# Side-chain replacements in a nanobody against a Nitrobacteraceae membrane protein

The target was a membrane protein from Nitrobacteraceae.

Target sequence: MALFTVQPTELDRRVAQTIARHTNAALENVTETLTWGADEHVLFAAAVAWWLHSRRRDPPQRRYGDHILATTIVSTVLPHVLKKLVNQERPDRETAIGHKNGIPVSGRRLDAFPSGHAVHIGALASAASLLPGGQRRIAWALSGLLVTTRVVLLAHWVSDVAAGLAIGAITERLLRPFTLRPPSRPPRVRRRSPRRKEKITF

Starting nanobody, numbered sequentially along the chain: QVQLQESGGGLVQAGGSLRLSCAASGSLSSDDTMGWYRQAPGKEREFVAAIDSDGGADYADSVKGRFTISRDNAKNTVYLQMNSLKPEDTAVYYCAVKRDYTPYPDYWGQGTQVTVSS

Computed backbone of the complex, before any changes:
Amino acid sequence: MALFTVQPTELDRRVAQTIARHTNAALENVTETLTWGADEHVLFAAAVAWWLHSRRRDPPQRRYGDHILATTIVSTVLPHVLKKLVNQERPDRETAIGHKNGIPVSGRRLDAFPSGHAVHIGALASAASLLPGGQRRIAWALSGLLVTTRVVLLAHWVSDVAAGLAIGAITERLLRPFTLRPPSRPPRVRRRSPRRKEKITF
Amino acid sequence: QVQLQESGGGLVQAGGSLRLSCAASGSLSSDDTMGWYRQAPGKEREFVAAIDSDGGADYADSVKGRFTISRDNAKNTVYLQMNSLKPEDTAVYYCAVKRDYTPYPDYWGQGTQVTVSS
Repeated sequence: MALFTVQPTELDRRVAQTIARHTNAALENVTETLTWGADEHVLFAAAVAWWLHSRRRDPPQRRYGDHILATTIVSTVLPHVLKKLVNQERPDRETAIGHKNGIPVSGRRLDAFPSGHAVHIGALASAASLLPGGQRRIAWALSGLLVTTRVVLLAHWVSDVAAGLAIGAITERLLRPFTLRPPSRPPRVRRRSPRRKEKITF
Repeated sequence: QVQLQESGGGLVQAGGSLRLSCAASGSLSSDDTMGWYRQAPGKEREFVAAIDSDGGADYADSVKGRFTISRDNAKNTVYLQMNSLKPEDTAVYYCAVKRDYTPYPDYWGQGTQVTVSS
């Protein structure tokens, strides 16, 4: 039983209607193929692969792998919970459909908020902010591309995508202290005065 | 920008000890992790140790129990106490700073040579 009903904004409707008027079968086919990059099962498998690869790496990289896996797990669960709390009709039920065969095929009628793909992408994009510049930029470019597929397919309103990205990013940030911190300092052993050490300097 | 100045390197006999220091200057936040990497001739640069501002520390498996990293937050200085040194520890040791929770350093020092003779 949902606790809230959320209506799309006027901007959401304008964007969805514009997409519906300008879409065609070729665009929909390409976008449906691309959106698989944001599928929760694909992203989970990728996270497991990254985690396995990280086992051979130094402790900071191992913890980053742990973090990616944990973030992906929470990003899988959280949208399913939120969708049960909030009713919102998907755009492909409200537009004159330029979708495949004119039939709305995304999700359930009332589970538009938030975009689960966007939660995943937001979390991973936020995690990518910790990567070197080149990797970070590629990850963000892919994130932008993948999240746009949800709007183009009329599966989610723009605001659902924005909310999903924010929820994902916040989730990732909240997980950082639990997954990325070095282990606790060992108990202090009271130190006797250190013996003088010979040091040779070049 | 952060500037890193290493000191304390040198030549030492196997079984000996050295203490490396690295002073950081510039805009360093309290969330930054400071640490040490090393690069032996013909090998890739490898992680040695890192410490966050709360004293949480990581060590490479090859140095656990022999090396101790410590940090003086007031001076923005990190120390690496290297005990029971082996010839395999011979390398250029680099100080590094990782911003926030990053798995890779953003800033590097010039490096200091540590040579362990048999």

All structures and changes in binding described here were computed predictions rather than measurements.

## The CDR2 and CDR3 loops

The first design combined G56S/K98S/Y101P/T102F. In the binder's CDR3, Y101 had rested against target R176, P177 and L180, and T102 against target L130, while K98 grazed target P60. G56, in CDR2, lay lightly against target P182, P183 and R185. With these replacements the complex was predicted to be less stable, and the starting nanobody remained the template, the best design so far. No reliable pose emerged, so the cause was uncertain, although proline would have removed an aromatic contact and constrained the loop.

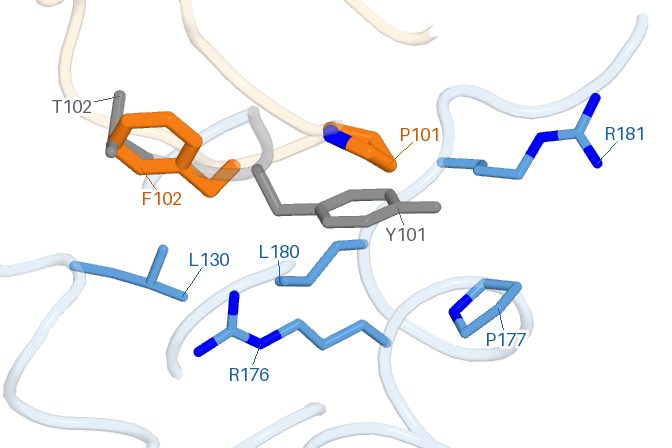
Y101P/T102F near target L130, R176, P177 and L180, with old side chains in gray, new ones in orange and target residues in blue. Here and below, any dashes link polar atoms that lie close in one sampled model; the description keeps to bonds found in a majority of the models.

P103I replaced a CDR3 proline that sat against target Q61, Y64 and L130. This design was predicted to outperform the template as a binder and took its place. The pose shifted, with I103 contacting target P60, Q61 and Y64 and forming a backbone-to-backbone hydrogen bond with target L130. Binder T102 loosened from target L130, and binder Y104 from target Q61. Unlike proline, isoleucine has a backbone amide hydrogen to donate, which may have helped in this version of the loop.

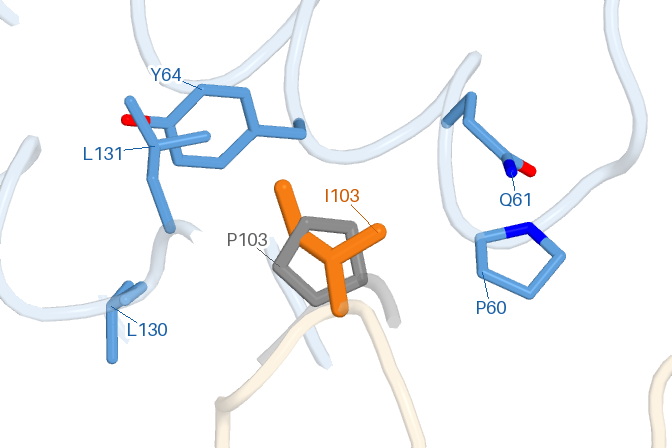
P103I among target P60, Q61, Y64 and L130.

In G56N/K98A/T102S/D106A, the first three binder residues had only brushed the target, at P182 and P183, at P60 and at L130 respectively, and D106 in CDR3 had made no lasting contact. Once these replacements were in the sequence, predicted affinity was higher, and all four were carried forward. N56 settled against target P182, P183 and S184, S102 still grazed target L130, and neither alanine made steady contact. Binder I103 lost its hydrogen bond to target L130. The asparagine made the most visible addition, but this design could not assign the gain to any one replacement.

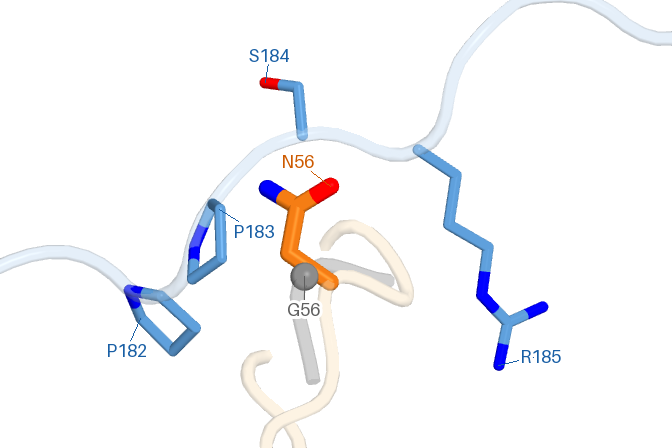
G56N beside target P182, P183 and S184.

D58W/Y104F altered both loops. Binder D58 had formed a salt bridge with target R63 and lain against target P59 and P183, while binder Y104 rested on target P132. The modelled complex was less stable, and the template was kept. Yet W58 spread over target P59, P60, R63 and R181 to P183, F104 covered target L130 to P132, and binder F47 and S102 gained hydrogen bonds to the target. The broader contact apparently failed to compensate for losing the salt bridge, the tyrosine hydroxyl or both.

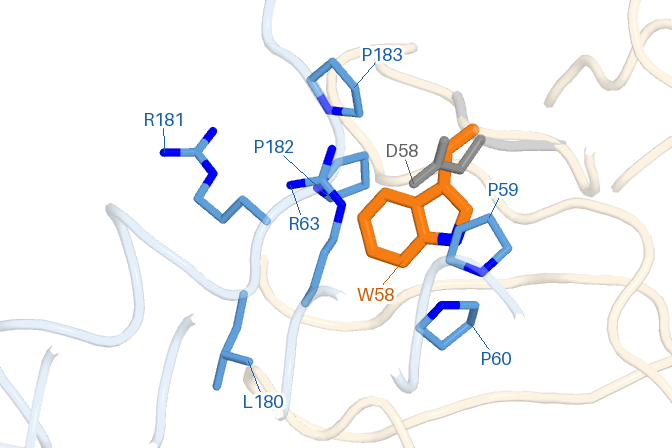
D58W with target P59, P60, R63 and L180 to P183.

A57N changed a CDR2 alanine that only skimmed target P182 and P183. The design was predicted to match the template as a binder and was not adopted. N57 skimmed the same prolines, suggesting that its amide had found no useful partner.

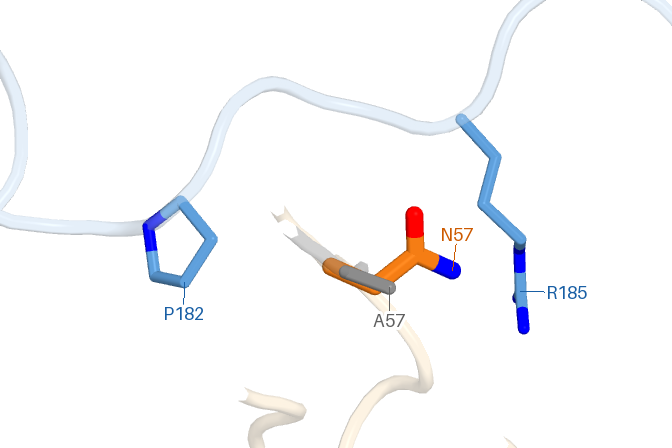
A57N near target P182 and R185.

G55R placed a long, positively charged side chain at a CDR2 position with no persistent target contact. Computed affinity was essentially unchanged, and the template retained glycine. R55 made only glancing contact with target R185, probably too peripheral for either its bulk or its charge to matter.

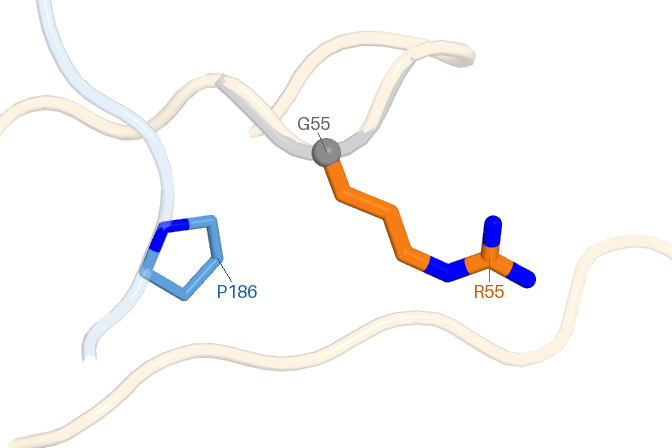
G55R near target P186, with the old binder laid onto the new pose.

Y104G removed the CDR3 ring that lay against target P132. With this replacement alone, the complex was predicted to be far less stable, and the tyrosine was kept. The variant could not be placed on the target with confidence. Aromatic rings stack well on proline, so the loss of that pairing, perhaps compounded by the flexibility of glycine, was a likely cause.

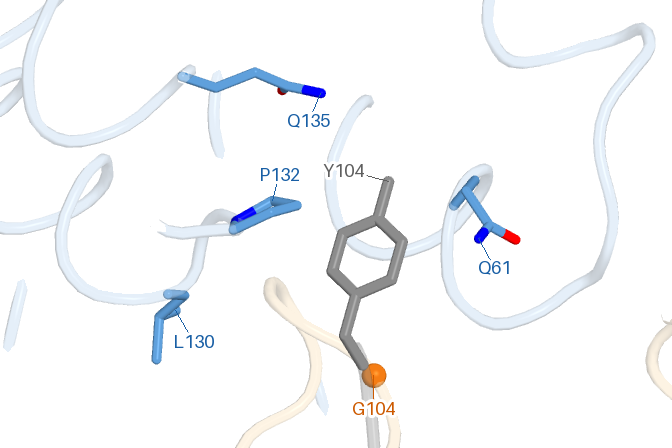
Y104G near target Q61, L130 and P132, with the variant laid onto the earlier design's pose.

## Around the target's arginines and prolines

The next design carried D54E/D58M/Y59M/I103W. In CDR2, D54 and D58 had formed salt bridges with target R181 and R63 respectively, and Y59 had grazed target P59. In CDR3, I103 lay against target P60 and Y64. The template was predicted to be much the better binder and stayed in place. E54 preserved its salt bridge and M59 remained marginal, but M58 met target R63 without a complementary charge. In a shifted pose, W103 left target Y64 for L180 and P182, and binder Y104 moved off target P132. The missing charge and displacement by the bulky tryptophan were both plausible causes.

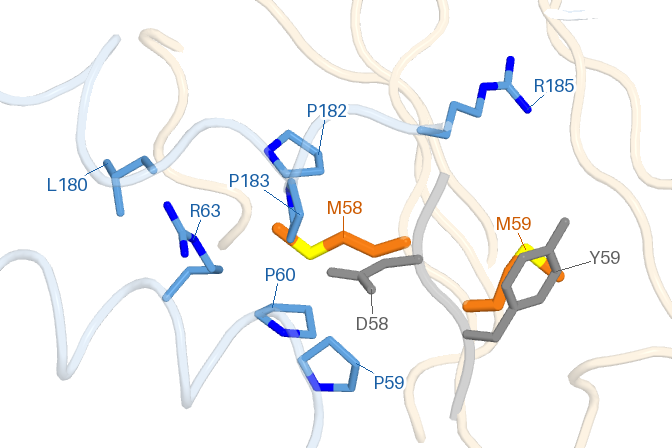
D58M/Y59M with target P59, P60, R63 and P182.

N56G returned the CDR2 asparagine, which lay along target P182, P183 and S184, to glycine. Predicted affinity stayed about the same, and the template kept N56. Glycine touched those residues only lightly, while binder A57 gained a backbone-to-backbone hydrogen bond with target P183, possibly in compensation. The asparagine thus appeared dispensable, which suggested that the earlier gain owed more to K98A/T102S/D106A.

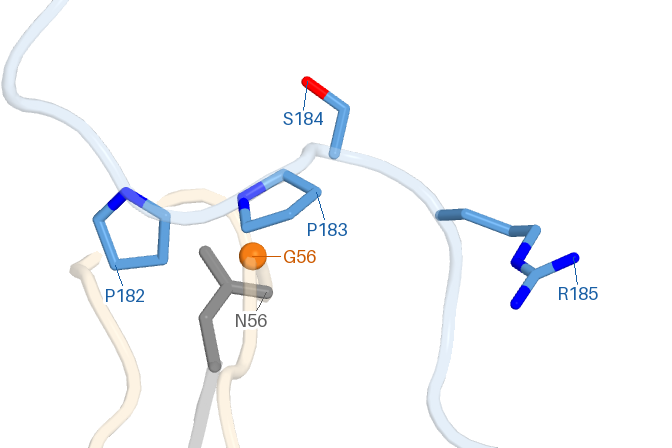
N56G beside target P182, P183 and S184.

D52Y/Y101M/I103V/Y104Q involved a CDR2 aspartate that paired with target R181 and touched target P182. In CDR3, Y101 had contacted target R176, P177 and L180, I103 target P60 and Y64, and Y104 target P132. The resulting complex was expected to be far less stable, and the design was set aside. The pose shifted, Y52 kept only target P182, and binder D61 in the framework lost its salt bridge to target R62. M101 no longer reached target P177, although V103 hydrogen-bonded to the backbone of target L130 and Q104 stayed on target P132. Flexible chains may have substituted poorly for the two tyrosine rings, but their effect could not be separated from the other changes.

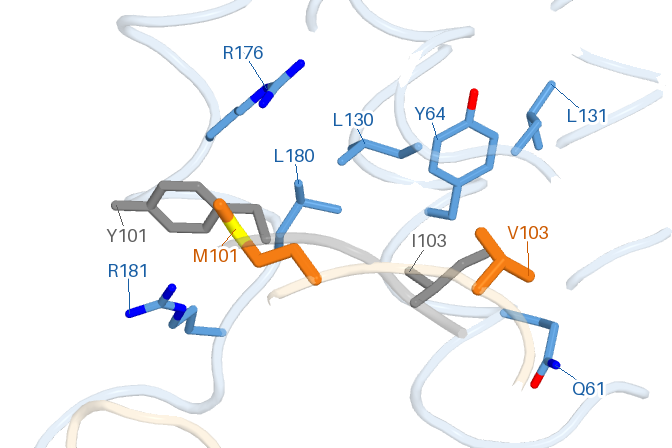
Y101M/I103V with target Q61, Y64, L130, R176 and L180.

D54S/D58N neutralized the CDR2 aspartates that paired with target R181 and R63. The template remained by far the better binder in the prediction. S54 made no steady contact, N58 lay against target P59 and P182 without a salt bridge, and binder D52 slipped off target P182. Because asparagine is close to aspartate in size, the result pointed to charge. Every design that removed D58 had fared worse, although none changed it alone.

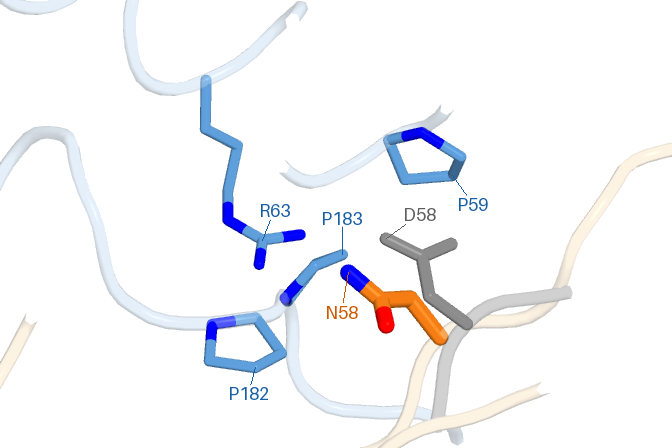
D58N with target P59, R63, P182 and P183.

## CDR3 at target L130 and the edge of CDR2

I103P restored the original proline where isoleucine had been touching target P60 and Y64. With proline back in the sequence, predicted affinity was higher, and this design became the template. P103 kept both contacts and added a backbone hydrogen bond to target Q61, while binder S102 closed onto target L130 and hydrogen-bonded to its backbone. Since the opposite replacement had helped earlier, the preference seemed to depend on context. In a loop now carrying A98, S102 and A106, the rigid proline may have held the serine in position.

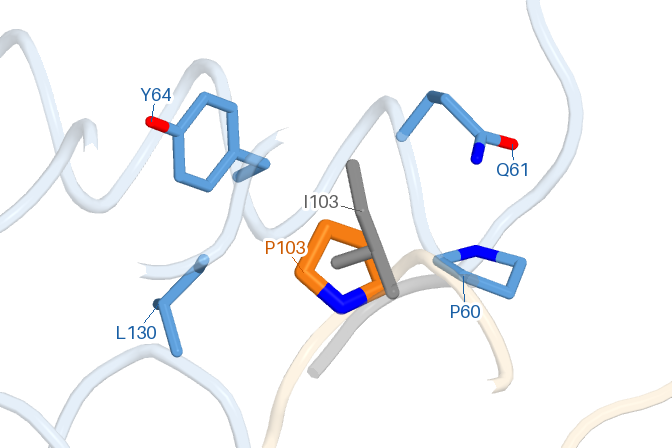
I103P among target P60, Q61, Y64 and L130.

R99P/D100Q replaced two charged CDR3 residues that grazed target L130. D100, which had formed a salt bridge with target R176 in the starting complex, by now only brushed it. The complex was predicted to be more stable, and both replacements were carried forward. P99 made no steady contact and Q100 scarcely reached target L130, but binder Y101 gained contact with target L130 and binder Y104 with target Q61. Binder D52 and D61 lost their salt bridges, and Y101 a contact with target R181. The benefit was probably indirect, arising from a loop shape that seated the tyrosines better.

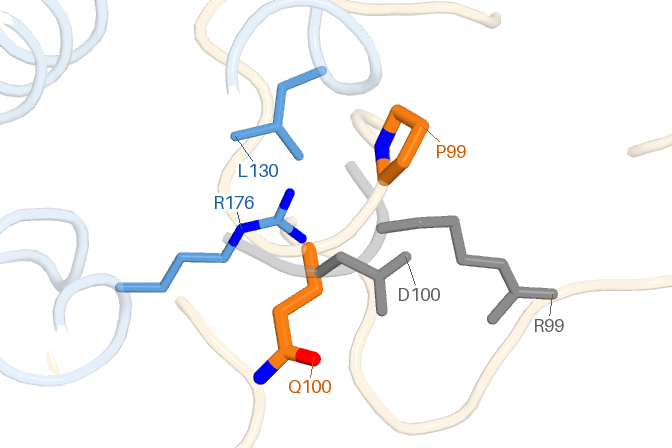
R99P/D100Q near target L130 and R176.

N56Y put an aromatic ring where the CDR2 asparagine met target P182, P183 and S184. In modelled binding the design roughly equalled the template, which was retained. Y56 extended over target R181, P182 and S184 to P186, binder D52 regained its salt bridge with target R181, and binder A57 formed a backbone hydrogen bond with target S184. These added contacts did not explain the level outcome, though it agreed with the position's tolerance of glycine.

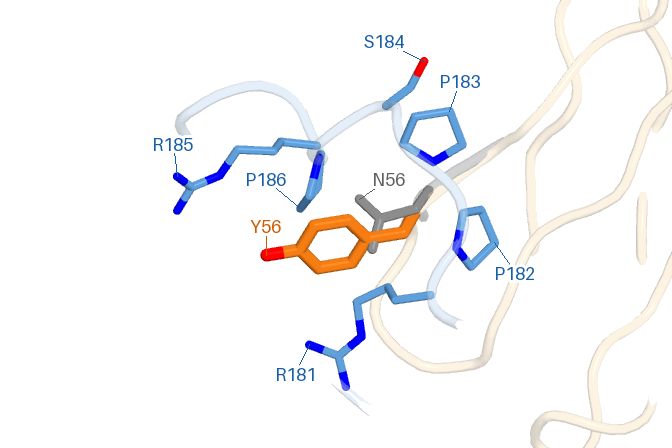
N56Y along target R181 to P186.

N56G/A98K/P99R/S102T restored four starting residues. N56 had lain along target P182 to S184, A98 and P99 had made no lasting contact, and S102 had hydrogen-bonded to the backbone of target L130. Predicted affinity was far lower, and the template stood. G56 made only light contact, K98 pressed against target P60, R99 had no steady partner, and T102 touched target L130 without the hydrogen bond. Binder P103 lost its bond to target Q61, and binder Y104 its contact with target L131. As N56G alone had been neutral earlier, the CDR3 replacements were the likelier cause.

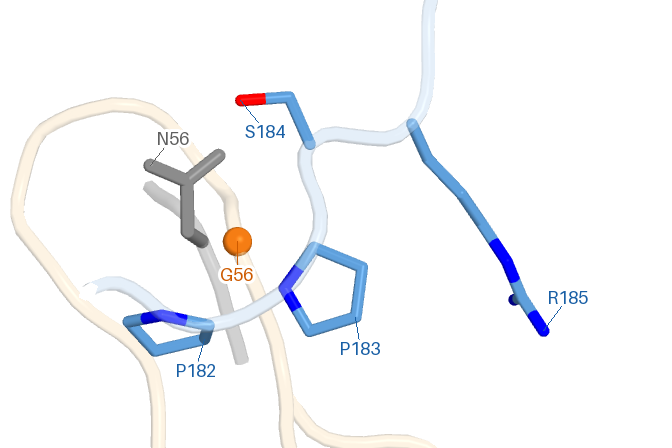
N56G beside target P182 to R185.

## The interface as a whole

The best design was the template established by R99P/D100Q. It differed from the starting nanobody by G56N/K98A/R99P/D100Q/T102S/D106A and was predicted to bind far better, with a confidently modelled interface.

Final sequence: QVQLQESGGGLVQAGGSLRLSCAASGSLSSDDTMGWYRQAPGKEREFVAAIDSDGNADYADSVKGRFTISRDNAKNTVYLQMNSLKPEDTAVYYCAVAPQYSPYPAYWGQGTQVTVSS

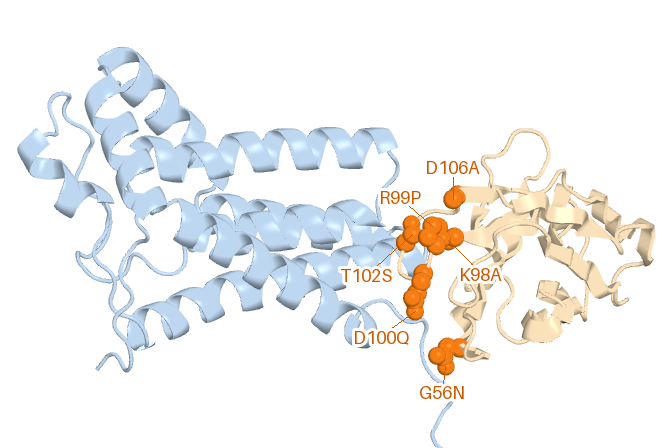
The final complex, with the target in pale blue, the binder in pale orange and side chains that differ from the start as orange spheres.

The predictions favored a CDR3 presenting two tyrosines, Y101 against target L130, R176, P177 and L180, and Y104 against target Q61, L131 and P132, although only Y104 was tested alone. Between them, they favored a small hydrogen-bonding serine at binder position 102 and, in that setting, proline at 103 against target Q61 and Y64. Uncharged residues at binder positions 98, 99, 100 and 106 accompanied the gains, though only in combinations.

Outside CDR3, the favored binder kept the aromatic framework residue F47, which was never varied, against target D58 to P60, and an acidic side chain at position 58 opposite target R63. An acid at binder position 54 also appeared worth preserving, whereas single replacements at 55 to 57 made little difference. The predictions argued against stripping the CDR3 rings, neutralizing binder D54 and D58 together, or adopting combinations with tryptophan at 58 or 103. Across these designs, they rewarded complementary charge and a well-seated CDR3 more consistently than added bulk.